A histidine sits where a strip of leucines meets a pair of aspartates on JAC1, a mitochondrial J-type co-chaperone from Saccharomycetaceae yeasts. This part greasy, part acidic surface is the target of a 65-residue, three-helix minibinder.

Target sequence: MLKYLVQRRFTSTFYELFPKTFPKKLPIWTIDQSRLRKEYRQLQAQHHPDMAQQGSEQSSTLNQAYHTLKDPLRRSQYMLKLLRNIDLTQEQTSNEVTTSDPQLLLKVLDIHDELSQMDDEAGVKLLEKQNKERIQDIEAQLGQCYNDKDYAAAVKLTVELKYWYNLAKAFKDWAPGKQLEMNH

Starting binder: MALFRRLERLLDREPSFFLEYGRPFIAILRPEEENYPEGESSEEMRRFRAFLRRLEEFVEEAEEQ

Folding the sequences together gives this model.
């Protein structure tokens, strides 16, 4: 019972697991990556060794929380689940959002075609730089969406961010003559 | 018209693209029958429908694995 009460308090949100980084314990978009990483490592070093099963569950939960909050895509998916009960990690839900914005799919196709025709690293690096700028712009817009509580816009931007993350992986895996791999 | 021809060629060359994007493209392609230019032949519509059926089968098989 005491363990359940303690875990329930710490696991109500991932933000509550990092009180130094999130002293208000409320979902927020903007995070101090350096502070979050430092607190995560400190908590990892402090987990209780005399309850191996409980320690493993606490360490797994801490890992999940850190990797969710540090990554803008996963953070946005988590915030929308938490604040609006919208689960964009479910493929069917994400695809329904995508089909409401066909121009996004066309842009993804255009960039993919351009990448598949590249024969040198300089062209790929330009596409990668453009993609990084798109990602940075979406992350800034997401911050504004959460400040304004515009969750409809946040949903669309989160799905778009997922597609640019997929392209970022394709750029990183690119080699002359290599077929692009888009599995996930 | 141009969109489905691009996707047809892509399915031949790089089917793995549709493991991620197949379902979304199916959903936007089904209503696009009305977007064809006036005067396009029924042969083009038959080719489009054959492609759409082919894409649906590919995606369904991939999801079963």
């Amino acid at each position: 019972m005491l363990k359940y009460l303690v875990q329930r308090r710490f696991t109500s949100t991932f933000y509550e697991l990092f009180p130094k980084t999130f002293p208000k314990k409320l979902p927020i978009w903007t995070i101090d990556q350096s502070r979050l990483r430092k607190e995560y490592r400190q908590l990892q070093a402090q987990h209780h060794p005399d309850m191996a099963q409980q320690g493993s569950e606490q360490s797994s939960t801490l890992n999940q929380a850190y990797h969710t909050l540090k990554d803008p895509l996963r953070r946005s998916q988590y915030m929308l689940k938490l604040l609006r009960n919208i689960d964009l990690t479910q493929e069917q839900t994400s695809n329904e959002v995508t089909t409401s914005d066909p121009q996004l799919l066309l842009k993804v196709l255009d960039i993919h075609d351009e990448l598949s025709q590249m024969d040198d690293e300089a062209g790929v690096k330009l596409l990668e730089k453009q993609n990084k700028e798109r990602i940075q712009d979406i992350e800034a817009q997401l911050g504004q969406c959460y400040n304004d509580k515009d969750y409809a816009a946040a949903v669309k931007l989160t799905v778009e961010l997922k597609y640019w993350y997929n392209l970022a992986k394709a750029f990183k895996d690119w080699a002359p003559g290599k077929q692009l791999e888009m599995n996930h | 018209m141009a969109l489905f021809r691009r996707l047809e060629r892509l399915l031949d060359r790089e089917p793995s693209f549709f493991l991620e994007y197949g379902r979304p493209f199916i959903a936007i392609l089904r209503p696009e029958e009305e977007n064809y230019p006036e005067g396009e032949s029924s042969e083009e519509m038959r080719r489009f429908r054959a492609f759409l059926r082919r894409l649906e089968e590919f995606v369904e098989e991939a999801e079963e694995q």

Every structure and outcome here is a computational prediction, with no experiment to confirm it.

At the start, the binder's first two helices cover target Leu105, Leu106 and Leu109, while the loop between them reaches that histidine, His112. Below, residues numbered up to 65 are the binder's, and higher numbers are the target's. Each round mutates the baseline, meaning the best design so far.

## Round 1

Problem: Do Glu14Asn and Arg49Lys make this a weaker binder?

Solution: No, a stronger one is predicted, and both mutations enter the baseline. In the loop, Glu14 only hydrogen-bonds to His112. With the pose shifted, Asn14 packs against Leu109, His112 and Asp113 and hydrogen-bonds to the latter two, while Arg13 gains a salt bridge to Asp113. A neutral amide plausibly suits this acidic neighbourhood better than a carboxylate. Position 49, in helix 3, makes no lasting target contact, though neither mutation is tested alone.

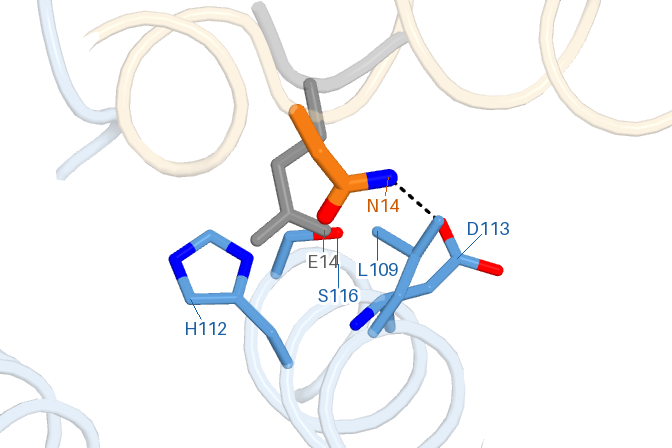
Glu14Asn beside Leu109, His112 and Asp113, with the old side chain gray and overlaid on the new pose, the new one orange and target residues blue. In every panel, a dashed line is a polar contact in that particular model; only those that persist from model to model count as bonds in the text.

## Round 2

Problem: Should I expect Phe17Met and Leu19Gln to boost binding?

Solution: No, expect a steep decline. From helix 2, Phe17 spans Leu105, Val108, Leu109 and His112. Methionine keeps only the last two, suggesting that a flexible chain cannot replace the broad ring. Position 19 just grazes Asn183 either way.

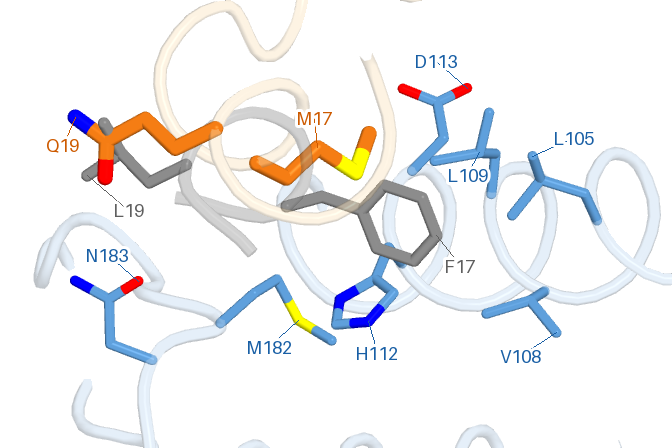
Phe17Met and Leu19Gln, with target Val108, His112 and Asn183.

## Round 3

Problem: If you tried Phe17Tyr with Tyr21Met, what would you anticipate?

Solution: A large decline in predicted binding. The binder shifts, and Tyr17 meets His112 and Leu180 instead of the leucine strip, perhaps because its hydroxyl is costly to bury. A helical turn along, Met21 still touches Tyr163 but cannot supply tyrosine's hydrogen bond to Asn166.

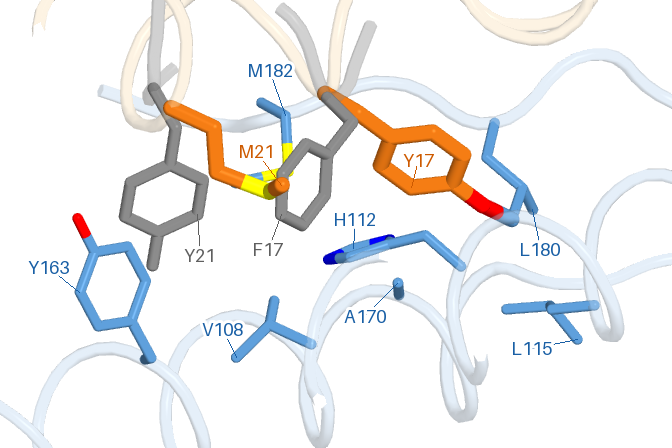
Phe17Tyr and Tyr21Met, with target His112, Tyr163 and Leu180.

## Round 4

Problem: How will Leu7Phe and Ala62Ile affect complex formation?

Solution: It is predicted to be disfavoured. In helix 1, Leu7 only brushes Leu106 and Leu109, whereas Phe7 rests against Leu106. Position 62, in helix 3, stays off the interface. Asn14 loses its hold on His112, so the added bulk may gain one contact at the expense of others.

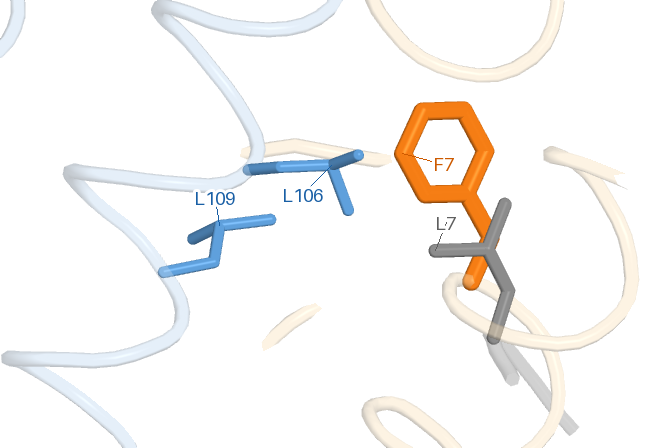
Leu7Phe, with target Leu106 and Leu109.

## Round 5

Problem: Compared with the baseline, do Phe17Leu and Ile28Leu improve binding?

Solution: No, predicted binding falls sharply. In a shifted pose, Leu17 touches His112 and Asp113 but gives up Leu105, Val108 and Leu109. Further along helix 2, Leu28 keeps Thr99 and Pro102 and adds Leu105, apparently too little to make up for the missing ring.

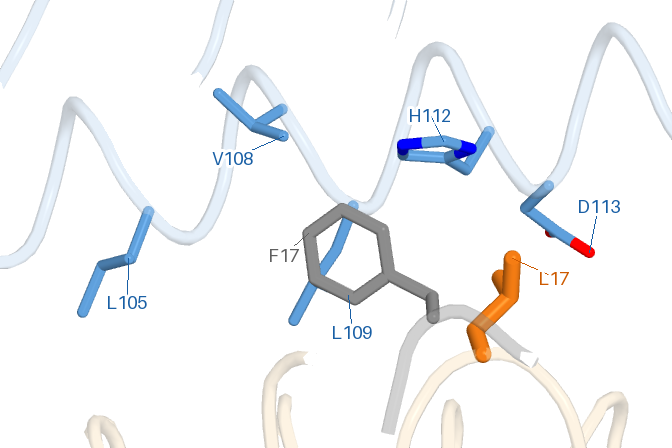
Phe17Leu, with target Leu105, Val108, Leu109 and His112.

## Round 6

Problem: Are Ser16Leu and Phe25Trp a help, a hindrance or neither?

Solution: A major hindrance, the prediction says. Both sit in helix 2. Leu16 loses serine's faint contact with His112 and Leu180, and Trp25 covers the same Leu105, Leu106 and Leu109 as phenylalanine. The larger ring finds no new partner and may be what moves the binder, parting Arg13 from Asp113.

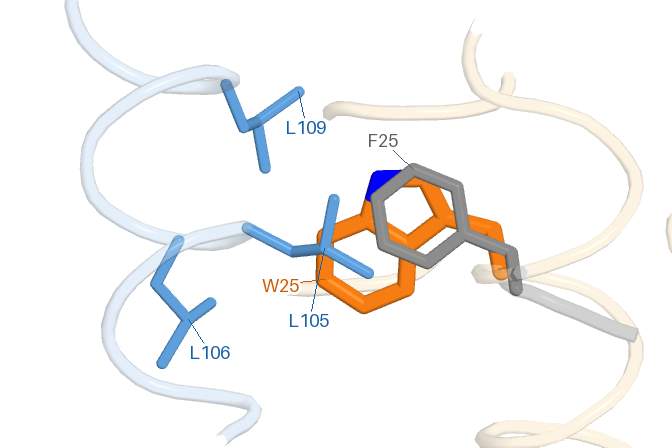
Phe25Trp, with target Leu105, Leu106 and Leu109.

## Round 7

Problem: Do Tyr21Trp and Phe25Pro weaken the binder?

Solution: Yes, it is predicted to be far weaker. No reliable pose emerges, so the new contacts are unknown. Both original rings lie against Leu105, and proline, lacking a backbone NH, could also distort helix 2.

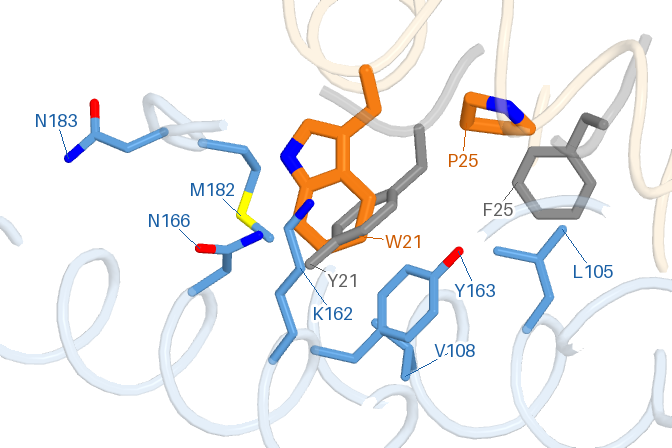
Tyr21Trp and Phe25Pro, with target Leu105, Tyr163 and Asn166.

## Round 8

Problem: Should I expect a boost from Arg13Thr and Tyr21His?

Solution: No, expect a large drop. At the end of helix 1, threonine forfeits the salt bridge to Asp113. His21 retains Tyr163 but loses Leu105 and the hydrogen bond to Asn166 as the pose shifts. Both replacements may simply lack the reach.

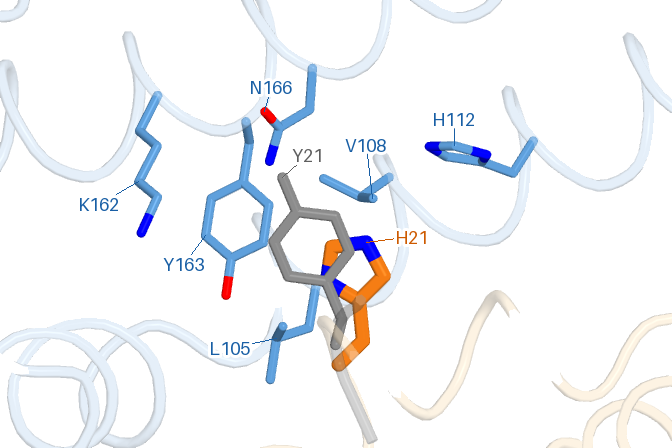
Tyr21His, with target Leu105, Tyr163 and Asn166.

## Round 9

Problem: What would you anticipate from Asn14Arg with Leu19Met?

Solution: A severe decline in modelled binding. Arginine might seem a natural partner for Asp113, yet it settles against Ser116, abandoning asparagine's hydrogen bonds as the binder moves. An opposite charge nearby does not guarantee a salt bridge. Met19 merely skims Glu91 instead of Asn183.

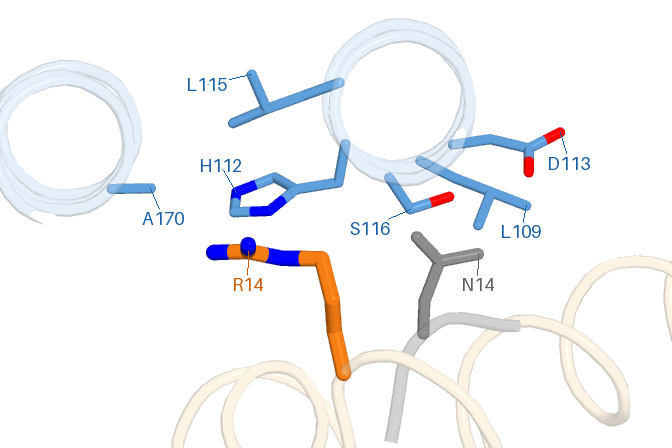
Asn14Arg, with target His112, Asp113 and Ser116.

## Round 10

Problem: What do you predict for complex formation with Tyr21Val and Phe25Asn?

Solution: It is predicted to be strongly disfavoured. The binder cannot be placed with confidence, leaving no contacts to compare. Trading two rings for a small branched side chain and a polar one probably strips away much of the surface that covers the target's leucines.

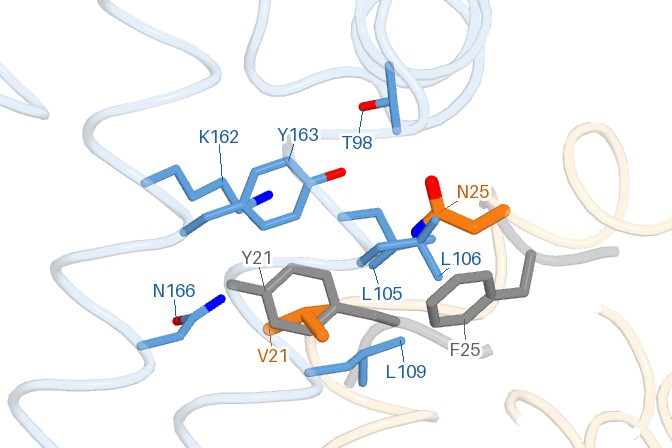
Tyr21Val and Phe25Asn, with target Leu105, Leu109 and Tyr163.

## Round 11

Problem: Does the version with Leu10Phe and Asn14Glu bind better than the baseline?

Solution: No, predicted binding is on a par, and the baseline stays. In helix 1, Phe10 adds His112 to leucine's contacts with Leu109 and Asp113. Glu14 loses asparagine's hydrogen bonds and leans on Ser116. The gain and loss may cancel.

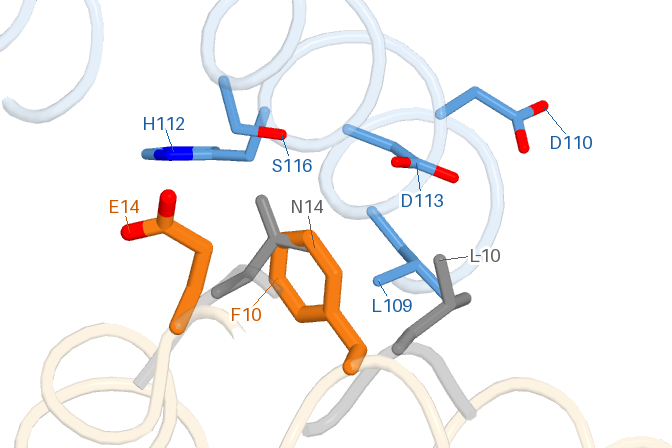
Leu10Phe and Asn14Glu, with target His112, Asp113 and Ser116.

## Round 12

Problem: What is the verdict on Glu20Asp with Pro24Gly: help, hindrance or neither?

Solution: A hindrance to predicted binding. In helix 2, Asp20 sits against Asn166, which glutamate hardly reaches. Gly24, however, replaces proline's packing against Asn95 and Thr98 with glancing contacts, and the pose shifts. Losing that rigid ring may outweigh the closer fit at position 20.

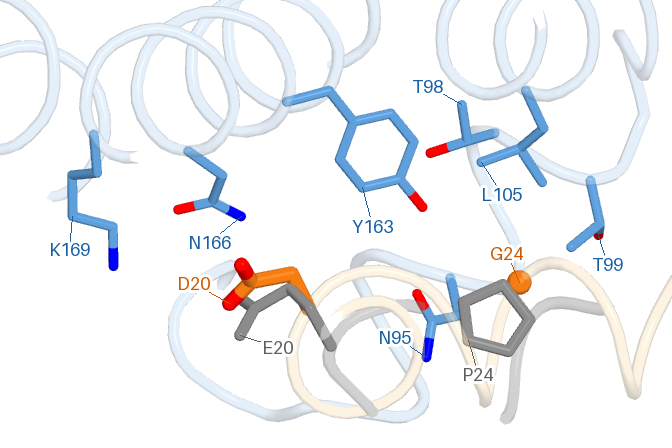
Glu20Asp and Pro24Gly, with target Asn95, Thr98 and Asn166.

## Round 13

Problem: Do Leu10Met and Ala27Thr make the binder weaker?

Solution: No, predicted binding is about the same, and neither is kept. Met10 trades Leu109 for His112. In helix 2, Thr27 firms up alanine's slight contact with Thr99 and hydrogen-bonds to Asn95. That may offset losing the Arg13 salt bridge and the bond from Asn14 to His112.

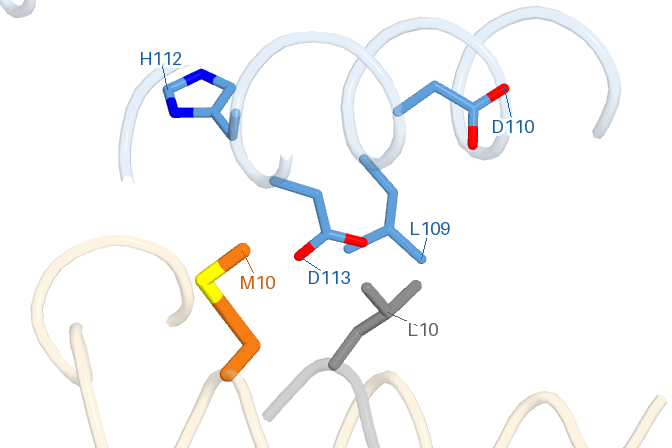
Leu10Met, with target Leu109, His112 and Asp113.

## Round 14

Problem: Should I expect Arg6Met and Asn14Gln to strengthen binding?

Solution: No, expect it to weaken greatly. In helix 1, Arg6 touches Leu106 and pairs with Asp110. Met6 meets Leu109 and Asp113 in a shifted pose, with no charge to offer. Gln14 scarcely touches the target, suggesting that one extra methylene misplaces the amide.

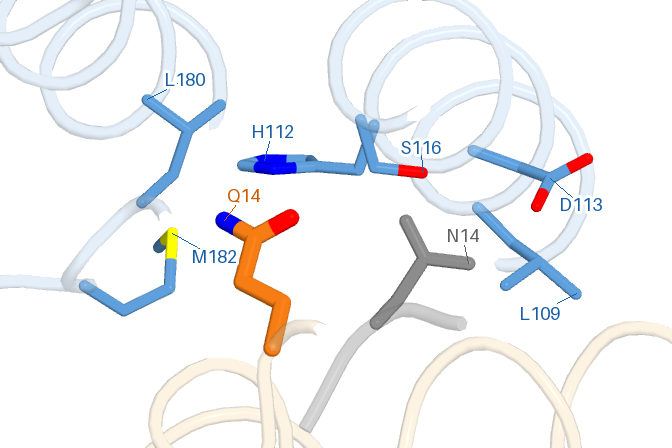
Asn14Gln, with target His112, Ser116 and Met182.

## Round 15

Problem: If you tried Arg6Phe and Phe25Val, what would happen to binding?

Solution: A large decline is predicted. Phe6 lies against Leu109, Asp110 and Asp113, putting a nonpolar ring where a positive charge seems better suited. Val25 keeps Leu105 but appears too short to reach Leu106 and Leu109.

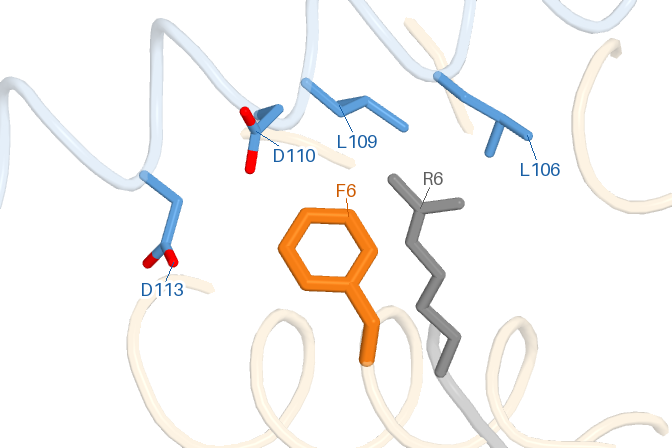
Arg6Phe, with target Leu109, Asp110 and Asp113.

## Round 16

Problem: How will complex formation respond to Leu19Phe and Ala27Ser?

Solution: It is predicted to be heavily disfavoured, with no trustworthy pose. In the baseline, Leu19 only grazes Asn183 and Ala27 only grazes Thr99, so the contacts do not explain this result.

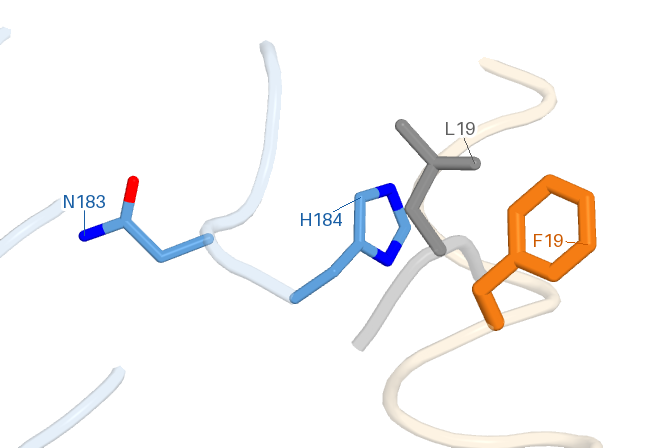
Leu19Phe, with target Asn183 and His184.

## Round 17

Problem: Against the baseline, do Leu10Lys and Glu20Asp improve binding?

Solution: Yes, predicted binding improves, and both join the baseline. Lys10 keeps leucine's packing against Leu109 and Asp113, adds His112, hydrogen-bonds to His112 and Ser116, and forms a salt bridge with Asp113. Its greasy stem and charged tip seem well matched to this border. Asp20 closes in on Asn166 and pairs with Lys169.

The pose shifts, costing Arg13 its salt bridge and Asn14 its bond to His112, so neither interaction looks indispensable. Glu20Asp also appears in the losing pair of round 12, and its own contribution remains unresolved.

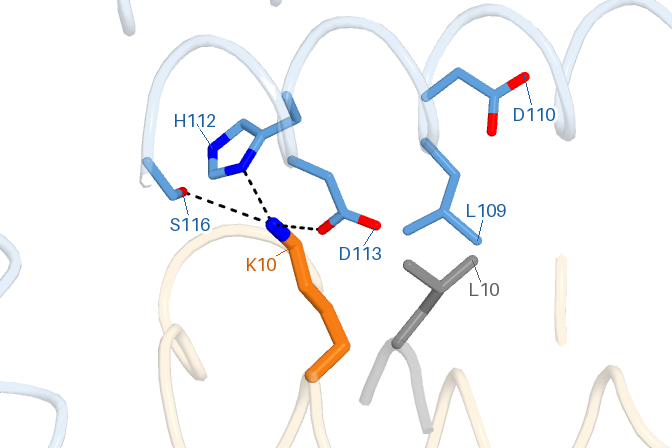
Leu10Lys, with target Leu109, His112, Asp113 and Ser116.

## Round 18

Problem: Do Lys10Arg and Phe17Ile help, hinder or do neither?

Solution: They hinder predicted binding badly. Arg10 retains the Asp113 salt bridge and hydrogen bonding to His112, but loses Leu109 and Ser116. Ile17 loses Val108, like every other replacement for Phe17. Either change could be responsible, and neither is kept.

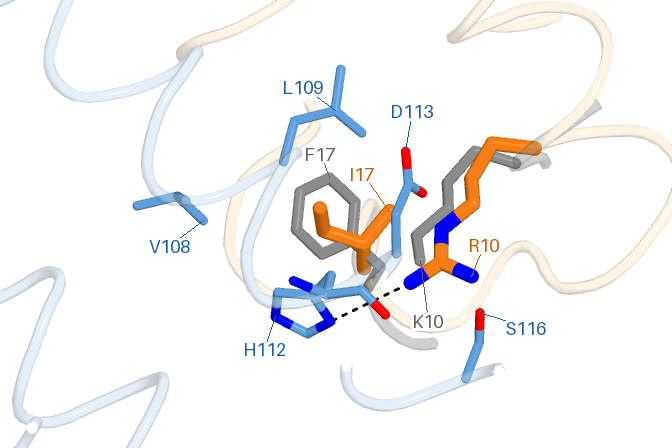
Lys10Arg and Phe17Ile, with target Val108, His112 and Asp113.

## What this target wants

The best design comes from round 17 and carries Leu10Lys, Glu14Asn, Glu20Asp and Arg49Lys. It is predicted to bind better than the start, with a confidently modelled interface.

Final binder: MALFRRLERKLDRNPSFFLDYGRPFIAILRPEEENYPEGESSEEMRRFKAFLRRLEEFVEEAEEQ

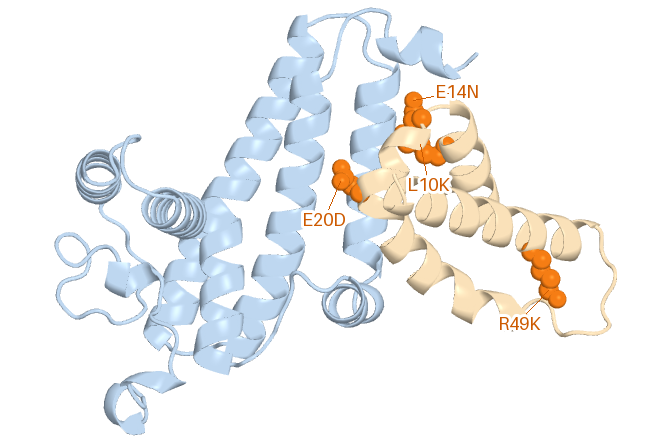
The final complex, with the target pale blue, the binder pale orange and side chains that differ from the start as orange spheres.

The predictions favour an aromatic centre on helix 2: Phe17 against target Val108, Leu109 and His112, Tyr21 against Val108, Tyr163 and Asn166, and Phe25 against Leu105 and Leu109. Binder Leu3, Leu7, Pro24 and Ile28 extend this nonpolar cover.

Around that centre, they favour complementary polar groups. Long, positive side chains at binder positions 6 and 10 cross Leu109 to reach the target's aspartates. A compact, neutral Asn14 fits beside His112 and Ser116, and a short acid at position 20 meets Lys169.

The predictions argue against replacing Phe17, Tyr21 or Phe25, even with another ring, since every such design fares far worse. Removing the charge at position 6, putting arginine or glutamine at 14, and placing glycine at 24 also accompany predicted losses. Because all the mutations come in pairs, the patterns that recur across rounds are the firmest guide.